A binder at this site had to cover a largely helical surface rich in aromatic rings while accommodating the charged and polar side chains among them. The target was a primase C-terminal domain-containing protein from Enterobacteriaceae, possibly represented here by a single domain. Every structure and outcome described below came from model prediction, and none from experiment.

Target sequence: KKEVRKSIVAEGRNTALFDNLRFYAYSIIFKYQKNDDFCGFMSALEEEAENINDSFEDQLSFKEINHTIRSISSWVWGTFDSDTFSEIQSNRAKK

Starting minibinder, 82 residues: GIRESVEYGRKLPEDILEGRFPGTEEEKEEVTRIAKEILEKYRDKMSPQQQQIVENLLELADDPRALAMIADILATVIAGLL

At the outset, binder helix 4 lay against target Arg22, Phe23, Tyr26, Phe30, Phe80 and Phe85. Helix 3 met target Phe23, Ser27 and Phe30, while helix 1 reached target Trp75 and Thr79. Each trial edited the running best binder, beginning with this design.

Trial 1 put lysine in place of Ile73, a helix 4 residue that rested against target Phe23 and Tyr26. The edit was flagged in prediction as probably far looser than the running best. No reliable binding pose emerged, and the edit was dropped. A charged amine would be poorly solvated between these rings, which likely made it a costly substitute for a compact hydrocarbon.

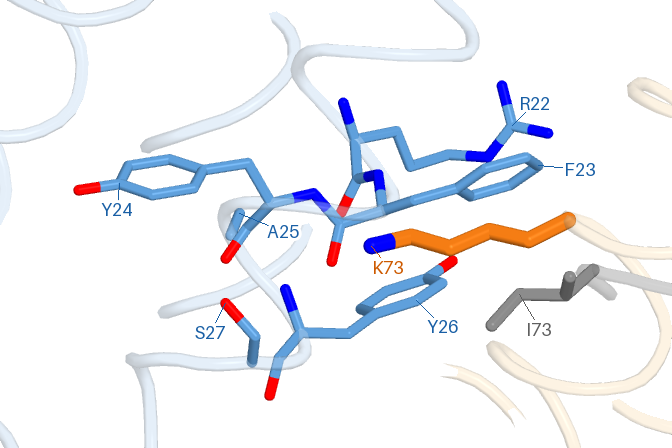
Lysine (orange) in place of Ile73 (gray), overlaid on the earlier pose, with target residues including Phe23 and Tyr26 in blue. These views use one predicted model apiece and draw its polar contacts as dashes; the text goes by what most predictions agree on, which may be fewer bonds.

Trial 2 put lysine in place of Pro22, a binder loop residue with no lasting target contact. With this edit introduced, the predicted verdict for binding was improvement, and the variant became the running best. The lysine found no steady partner either, but the pose shifted and binder Arg65 gained contact with target Ser82. Removing proline's backbone constraint may have let the binder settle differently.

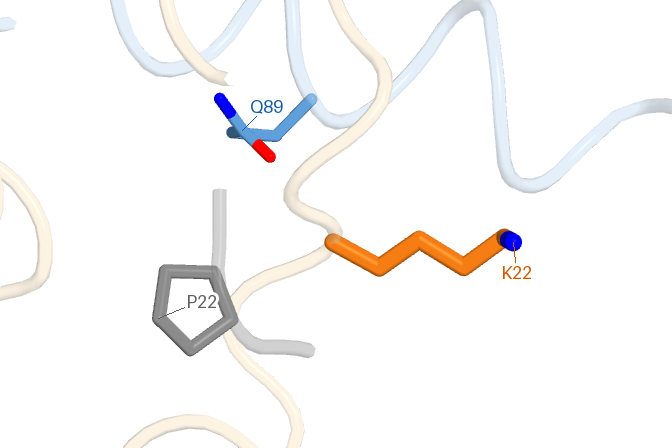
Lysine in place of Pro22, with the old binder overlaid on the new pose and target Gln89 drawn.

Trial 3 combined leucine in place of Lys22, tyrosine in place of Arg65 and phenylalanine in place of Met69. The lysine had no regular partner, and the methionine lay against target Tyr26, Phe30 and Phe80. The arginine touched target Phe30, Phe80, Ser82 and Phe85, and hydrogen-bonded to target Gln33 and the Phe80 backbone. Predicted binding after these edits was far worse than that of the running best. The binder could not be placed with confidence. Rigid rings may have fitted poorly where flexible chains had threaded among the target's aromatics, although no edit was isolated.

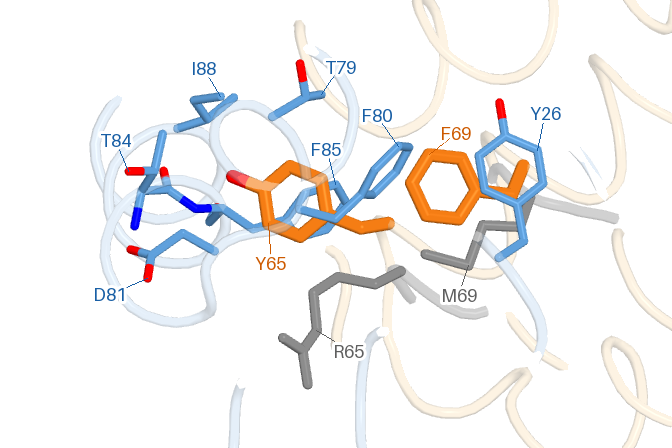
Tyrosine in place of Arg65 and phenylalanine in place of Met69, overlaid on the earlier pose beside target Tyr26, Phe80 and Phe85.

Trial 4 put lysine in place of Pro64, which met target Phe85 from the start of helix 4. In this variant, computed recognition of the target was poorer than in the running best. The lysine held no contact, the pose moved, and binder Arg65 lost target Phe30, Ser82 and its hydrogen bond to the Phe80 backbone. A ring at position 64 may have helped seat this end of the helix.

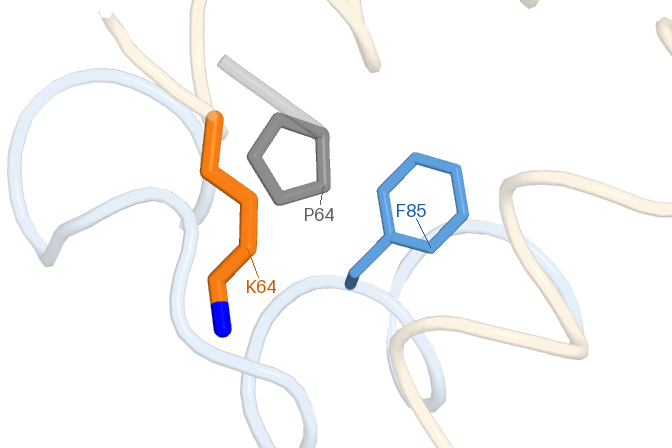
Lysine in place of Pro64, shown with target Phe85.

Trial 5 introduced arginine in place of Leu57, methionine in place of Ala68 and glutamate in place of Ile73. The leucine, on helix 3, grazed target Tyr26 and Phe30; on helix 4, the alanine met target Phe80 and the isoleucine met Phe23 and Tyr26. The set was flagged as probably binding far more loosely than the running best, with no dependable pose predicted. Burying charge at position 73 was a plausible cause, as in trial 1, but the other edits could have contributed.

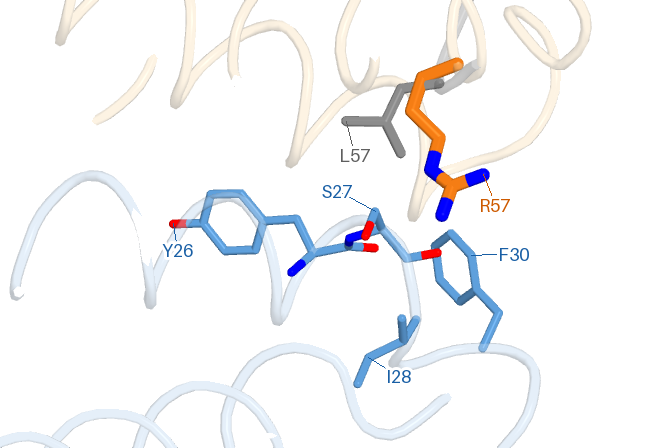
Arginine in place of Leu57, overlaid on the earlier pose near target Tyr26, Ser27 and Phe30.

Trial 6 put serine in place of both Gln50, which touched target Phe23 from helix 3, and Arg65, which spanned target Phe30, Phe80 and Phe85. With both serines introduced, the computed verdict was severe impairment relative to the running best. No convincing complex formed. Shortening side chains at separate parts of the interface may have removed too much packing at once.

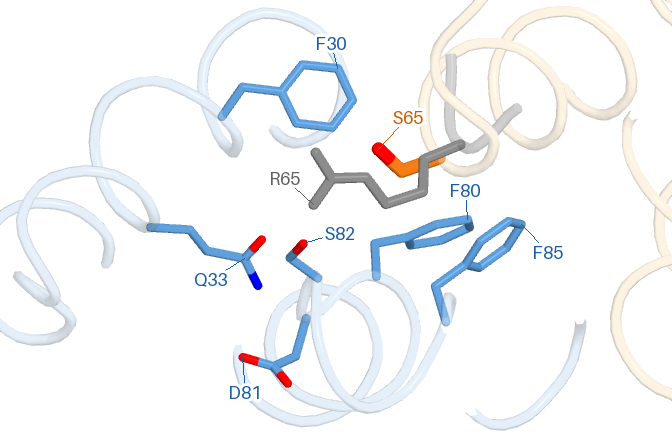
Serine in place of Arg65, overlaid on the earlier pose among target Phe30, Gln33, Phe80 and Phe85.

Trial 7 brought isoleucine in place of Leu17, serine in place of Ala66 and isoleucine in place of Thr76. The leucine, on helix 1, touched target Trp75. On helix 4, the alanine brushed target Phe30, while the threonine met target Asp19 and Phe23 and hydrogen-bonded to Arg22. Binding after these edits was predicted to be far worse than that of the running best. The pose was left unresolved. Isoleucine lacks threonine's hydroxyl, so loss of that hydrogen bond was one possible cause.

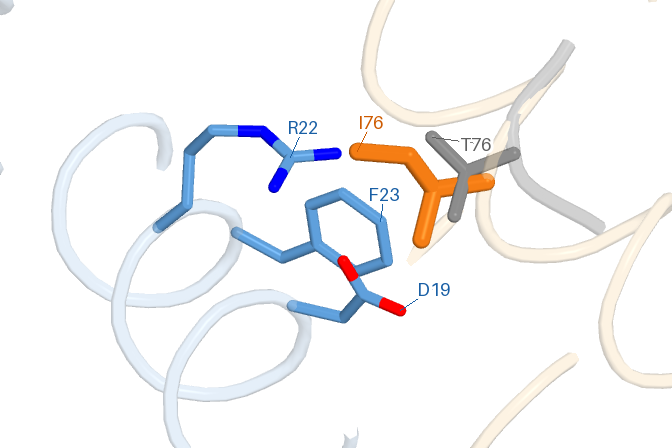
Isoleucine in place of Thr76, overlaid on the earlier pose with target Asp19, Arg22 and Phe23.

Trial 8 paired isoleucine in place of Leu60, on helix 3 against target Phe30, with tyrosine in place of Pro64, against target Phe85. In this variant, modelled recognition was about equal to that of the running best, and neither edit was kept. Both new residues retained the old partners, while binder Pro13 gained target Trp75 and Phe80 and binder Leu17 gained target Thr79. The replacements apparently supplied comparable nonpolar surface, and the added contacts brought no clear benefit.

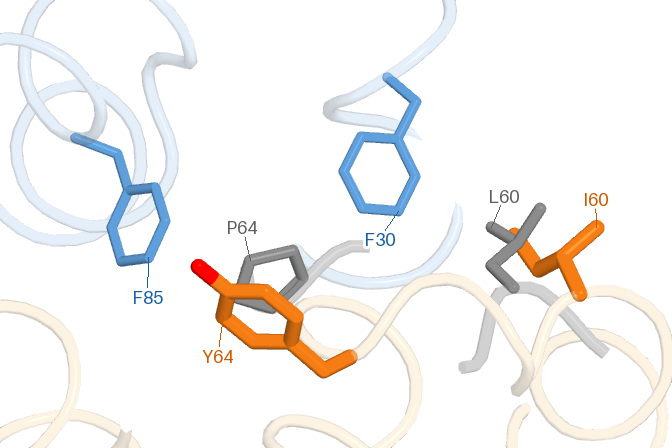
Tyrosine in place of Pro64 and isoleucine in place of Leu60, with target Phe30 and Phe85.

Trial 9 put leucine in place of Gly9 on helix 1 and lysine in place of Gly80 on helix 4. Neither glycine had a persistent target contact. The pair was flagged in prediction as probably tighter than the running best, and both edits were carried forward. Binder Lys80 formed a salt bridge with target Asp19, while Leu9 found no partner. Binder Leu17 gained target Thr79 and binder Gln50 hydrogen-bonded to target Asn20, although binder Arg65 and Ala68 lost target Gln33 and Phe80, respectively. The charge pair was an attractive explanation, but replacing flexible glycines could also have steadied the helices.

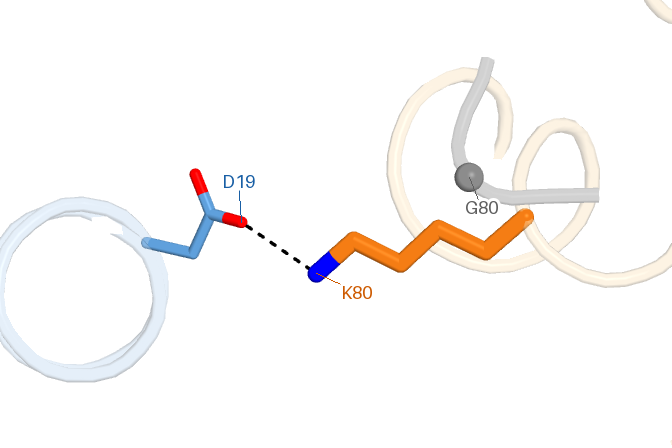
Lysine in place of Gly80, shown with target Asp19.

Trial 10 combined phenylalanine in place of Pro13, threonine in place of Gln50 and serine in place of Ala61. The helix 1 proline and the loop alanine had no stable contacts at this stage; the glutamine touched target Phe23 and hydrogen-bonded to Asn20. Once these edits were introduced, the predicted verdict was improvement, and all three entered the running best. Binder Phe13 lay against target Trp75, Thr50 kept target Phe23 without the hydrogen bond, and Ser61 engaged nothing. Aromatic packing, or removal of a proline from a helix, may have helped, but the edits were not tested separately.

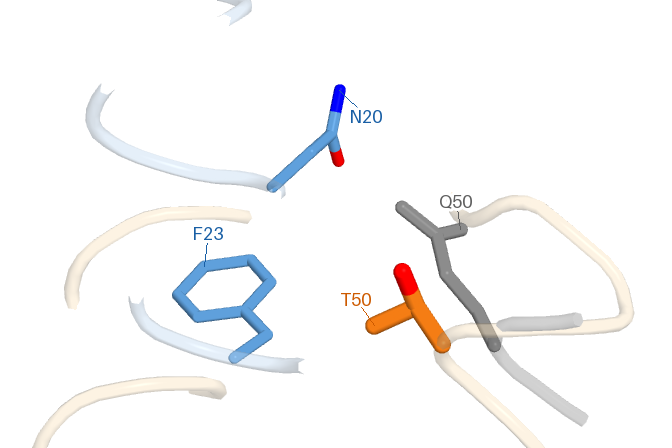
Threonine in place of Gln50, shown with target Asn20 and Phe23.

Trial 11 introduced tyrosine in place of Phe13, leucine in place of Gly23 and glutamine in place of Ala66. The phenylalanine rested on target Trp75, while the loop glycine and the alanine only skimmed target Asn91 and Phe30, respectively. Computed binding afterward was far worse than that of the running best. Binder Tyr13 merely grazed target Tyr26 and Trp75, and Leu23 held no contact. Binder Gln66 now pressed on target Phe30, which binder Leu60 lost. An awkwardly placed hydroxyl or crowding by the glutamine could have disturbed the fit.

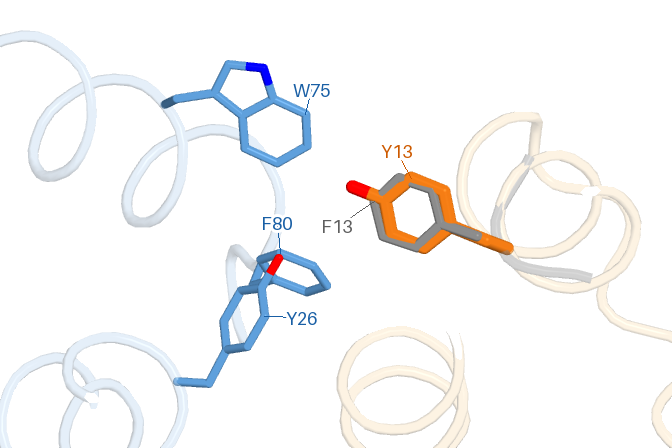
Tyrosine in place of Phe13, shown with target Tyr26, Trp75 and Phe80.

Trial 12 used phenylalanine in place of Leu17, asparagine in place of Pro64 and serine in place of Arg65. The leucine touched target Thr79 and Phe80, the proline no longer had a steady partner, and the arginine still met target Phe30, Phe80, Ser82 and Phe85. In this variant, predicted recognition was poorer than in the running best. Binder Phe17 kept only target Thr79, and Asn64 brushed target Asp83. Binder Ser65 retained target Phe30 and Phe80 and hydrogen-bonded to the Asp81 backbone. Elsewhere, binder Phe13 reached target Phe80 and binder Asp63 hydrogen-bonded to target Ser82, while binder Thr76 lost target Asp19. The new interactions seemingly did not repay the lost packing.

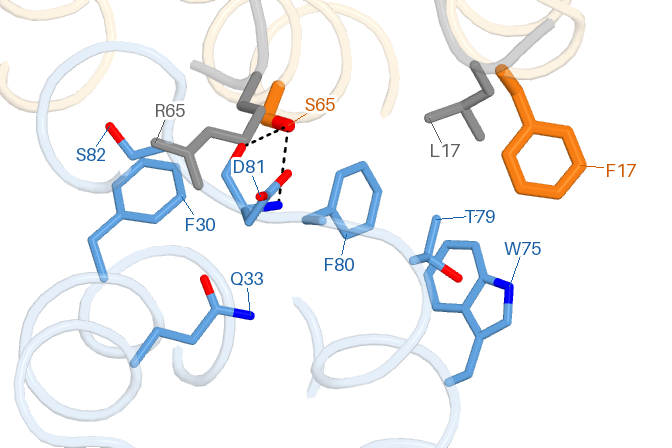
Serine in place of Arg65 and phenylalanine in place of Leu17, with target Phe30, Thr79, Phe80 and Asp81.

Trial 13 put arginine in place of Leu17, leucine in place of Arg65 and serine in place of Thr76. The first two old residues shared target Phe80 and its surroundings, and the threonine met target Asp19, Arg22 and Phe23. The combination was flagged in prediction as probably looser than the running best. Binder Arg17 scarcely reached target Thr79, and Leu65 kept only target Phe80 and Phe85. Binder Ser76 preserved the contact with target Phe23 and the hydrogen bond to Arg22, but lost Asp19. Thinner packing at all three positions may have added up.

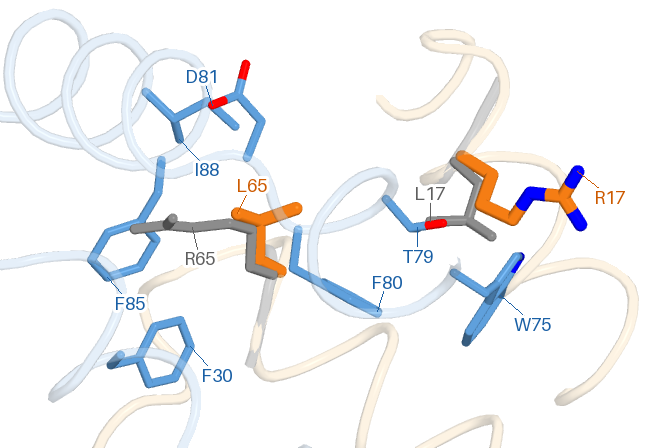
Leucine in place of Arg65 and arginine in place of Leu17, with target Phe30, Thr79, Phe80 and Phe85.

Trial 14 tested histidine in place of Arg65 alone. The arginine contacted target Phe30, Phe80, Ser82 and Phe85 and hydrogen-bonded to the Phe80 backbone. Binding after the edit was expected to be roughly on par with that of the running best, so arginine stayed. Histidine touched only target Phe80. Arginine's wider network therefore appeared dispensable here, a caution against blaming the earlier combined losses on position 65 alone.

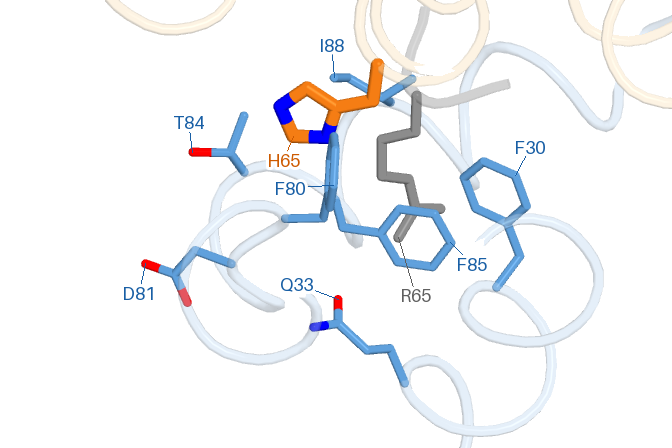
Histidine in place of Arg65, shown with target Phe30, Gln33, Phe80 and Phe85.

Trial 15 combined serine in place of Gly1, arginine in place of Glu14 and glutamate in place of Leu60. The terminal glycine and helix 1 glutamate lacked lasting contacts, and the leucine touched target Phe30. In this variant, computed recognition about equalled that of the running best, and the edits were set aside. None of the new residues held a target contact, suggesting that the leucine's packing contributed little, unless the other edits offset its loss.

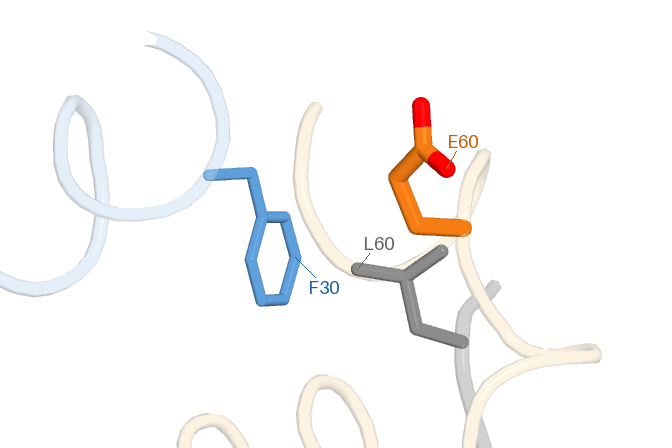
Glutamate in place of Leu60, shown with target Phe30.

Trial 16 put tyrosine in place of both Leu60, beside target Phe30, and Asp62, a loop residue without a regular partner. The pair was flagged as probably indistinguishable from the running best in predicted binding, and was not retained. Binder Tyr60 only brushed target Phe30, and Tyr62 remained unengaged. Position 60 again looked tolerant, perhaps because its side chain could turn toward solvent.

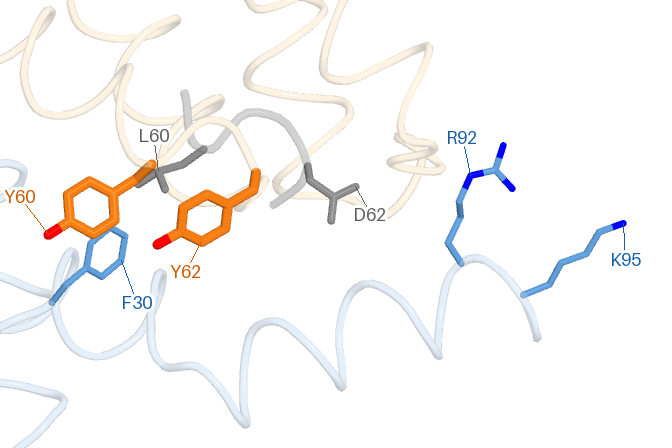
Tyrosine in place of both Leu60 and Asp62, with target Phe30, Arg92 and Lys95.

Trial 17 paired lysine in place of Arg65, in the patch around target Phe80, with phenylalanine in place of Ile73, against target Phe23 and Tyr26. With these introduced, the modelled verdict was severe impairment relative to the running best. Binder Lys65 kept target Phe30, Phe80 and Phe85 and hydrogen-bonded to Ser82, and the binder Ile16 backbone gained a hydrogen bond to target Gln89. Binder Phe73 touched only target Phe23, which binder Thr50 and Ile53 both lost, and binder Leu17 lost target Thr79. The larger ring may have wedged helix 3 away, although a cost from the lysine could not be excluded.

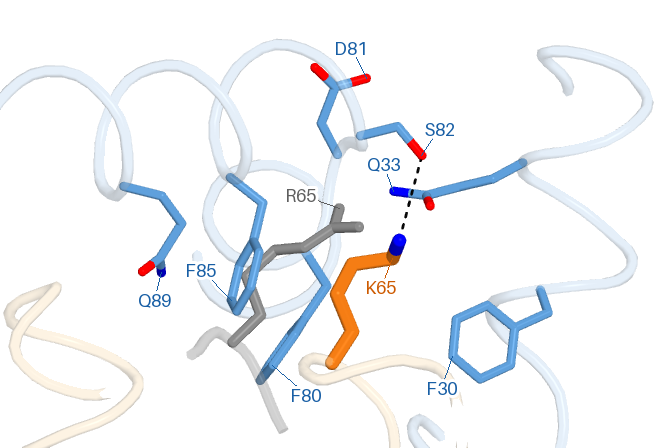
Lysine in place of Arg65, shown with target Phe30, Phe80, Ser82 and Phe85.

The overall best was the design from trial 10, predicted to bind far better than the start and modelled with a confident interface. It carried lysine in place of Pro22 and Gly80, leucine in place of Gly9, phenylalanine in place of Pro13, threonine in place of Gln50 and serine in place of Ala61.

Final sequence: GIRESVEYLRKLFEDILEGRFKGTEEEKEEVTRIAKEILEKYRDKMSPQTQQIVENLLELSDDPRALAMIADILATVIAKLL

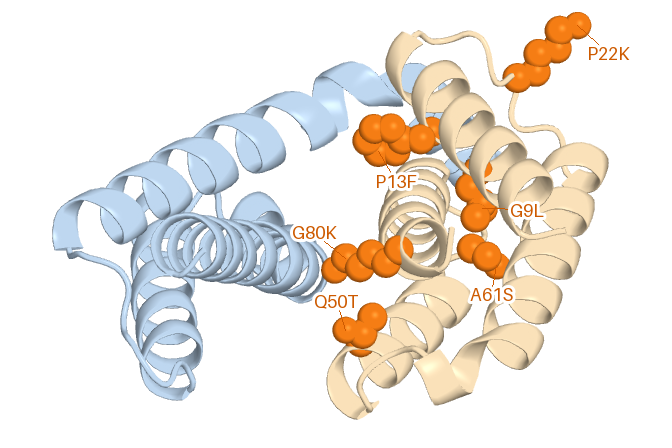
The whole final complex, with the target pale blue, the binder pale orange and side chains that differ from the start as orange spheres.

The predictions favored an interface carried by binder helix 4, with aliphatic side chains at its center: Ile73 against target Phe23 and Tyr26, and Met69 against target Tyr26, Phe30 and Phe80. Polar groups were matched alongside. Binder Asp72, never edited, paired with target Arg22 and hydrogen-bonded to Tyr26; binder Thr76 offered a hydroxyl to target Arg22; and binder Lys80 countered target Asp19. On the flanks, the favored design set binder Phe13 against target Trp75, Ile16 against target Phe85, Leu17 against target Thr79 and Phe80, and the compact Thr50 and Ile53 against target Phe23. Arginine and histidine served about equally at binder position 65, position 60 accepted varied chemistry, and lysine was preferred to proline at loop position 22.

The clearest things to avoid for predicted binding were lysine at binder position 73 and, less severely, at 64. Glutamate or phenylalanine at 73, a ring at 69, loss of the hydroxyl at 76, tyrosine at 13, serine at 65 and replacements for Leu17 also accompanied poorer predictions, but only in combination with other edits, so their individual costs remained uncertain.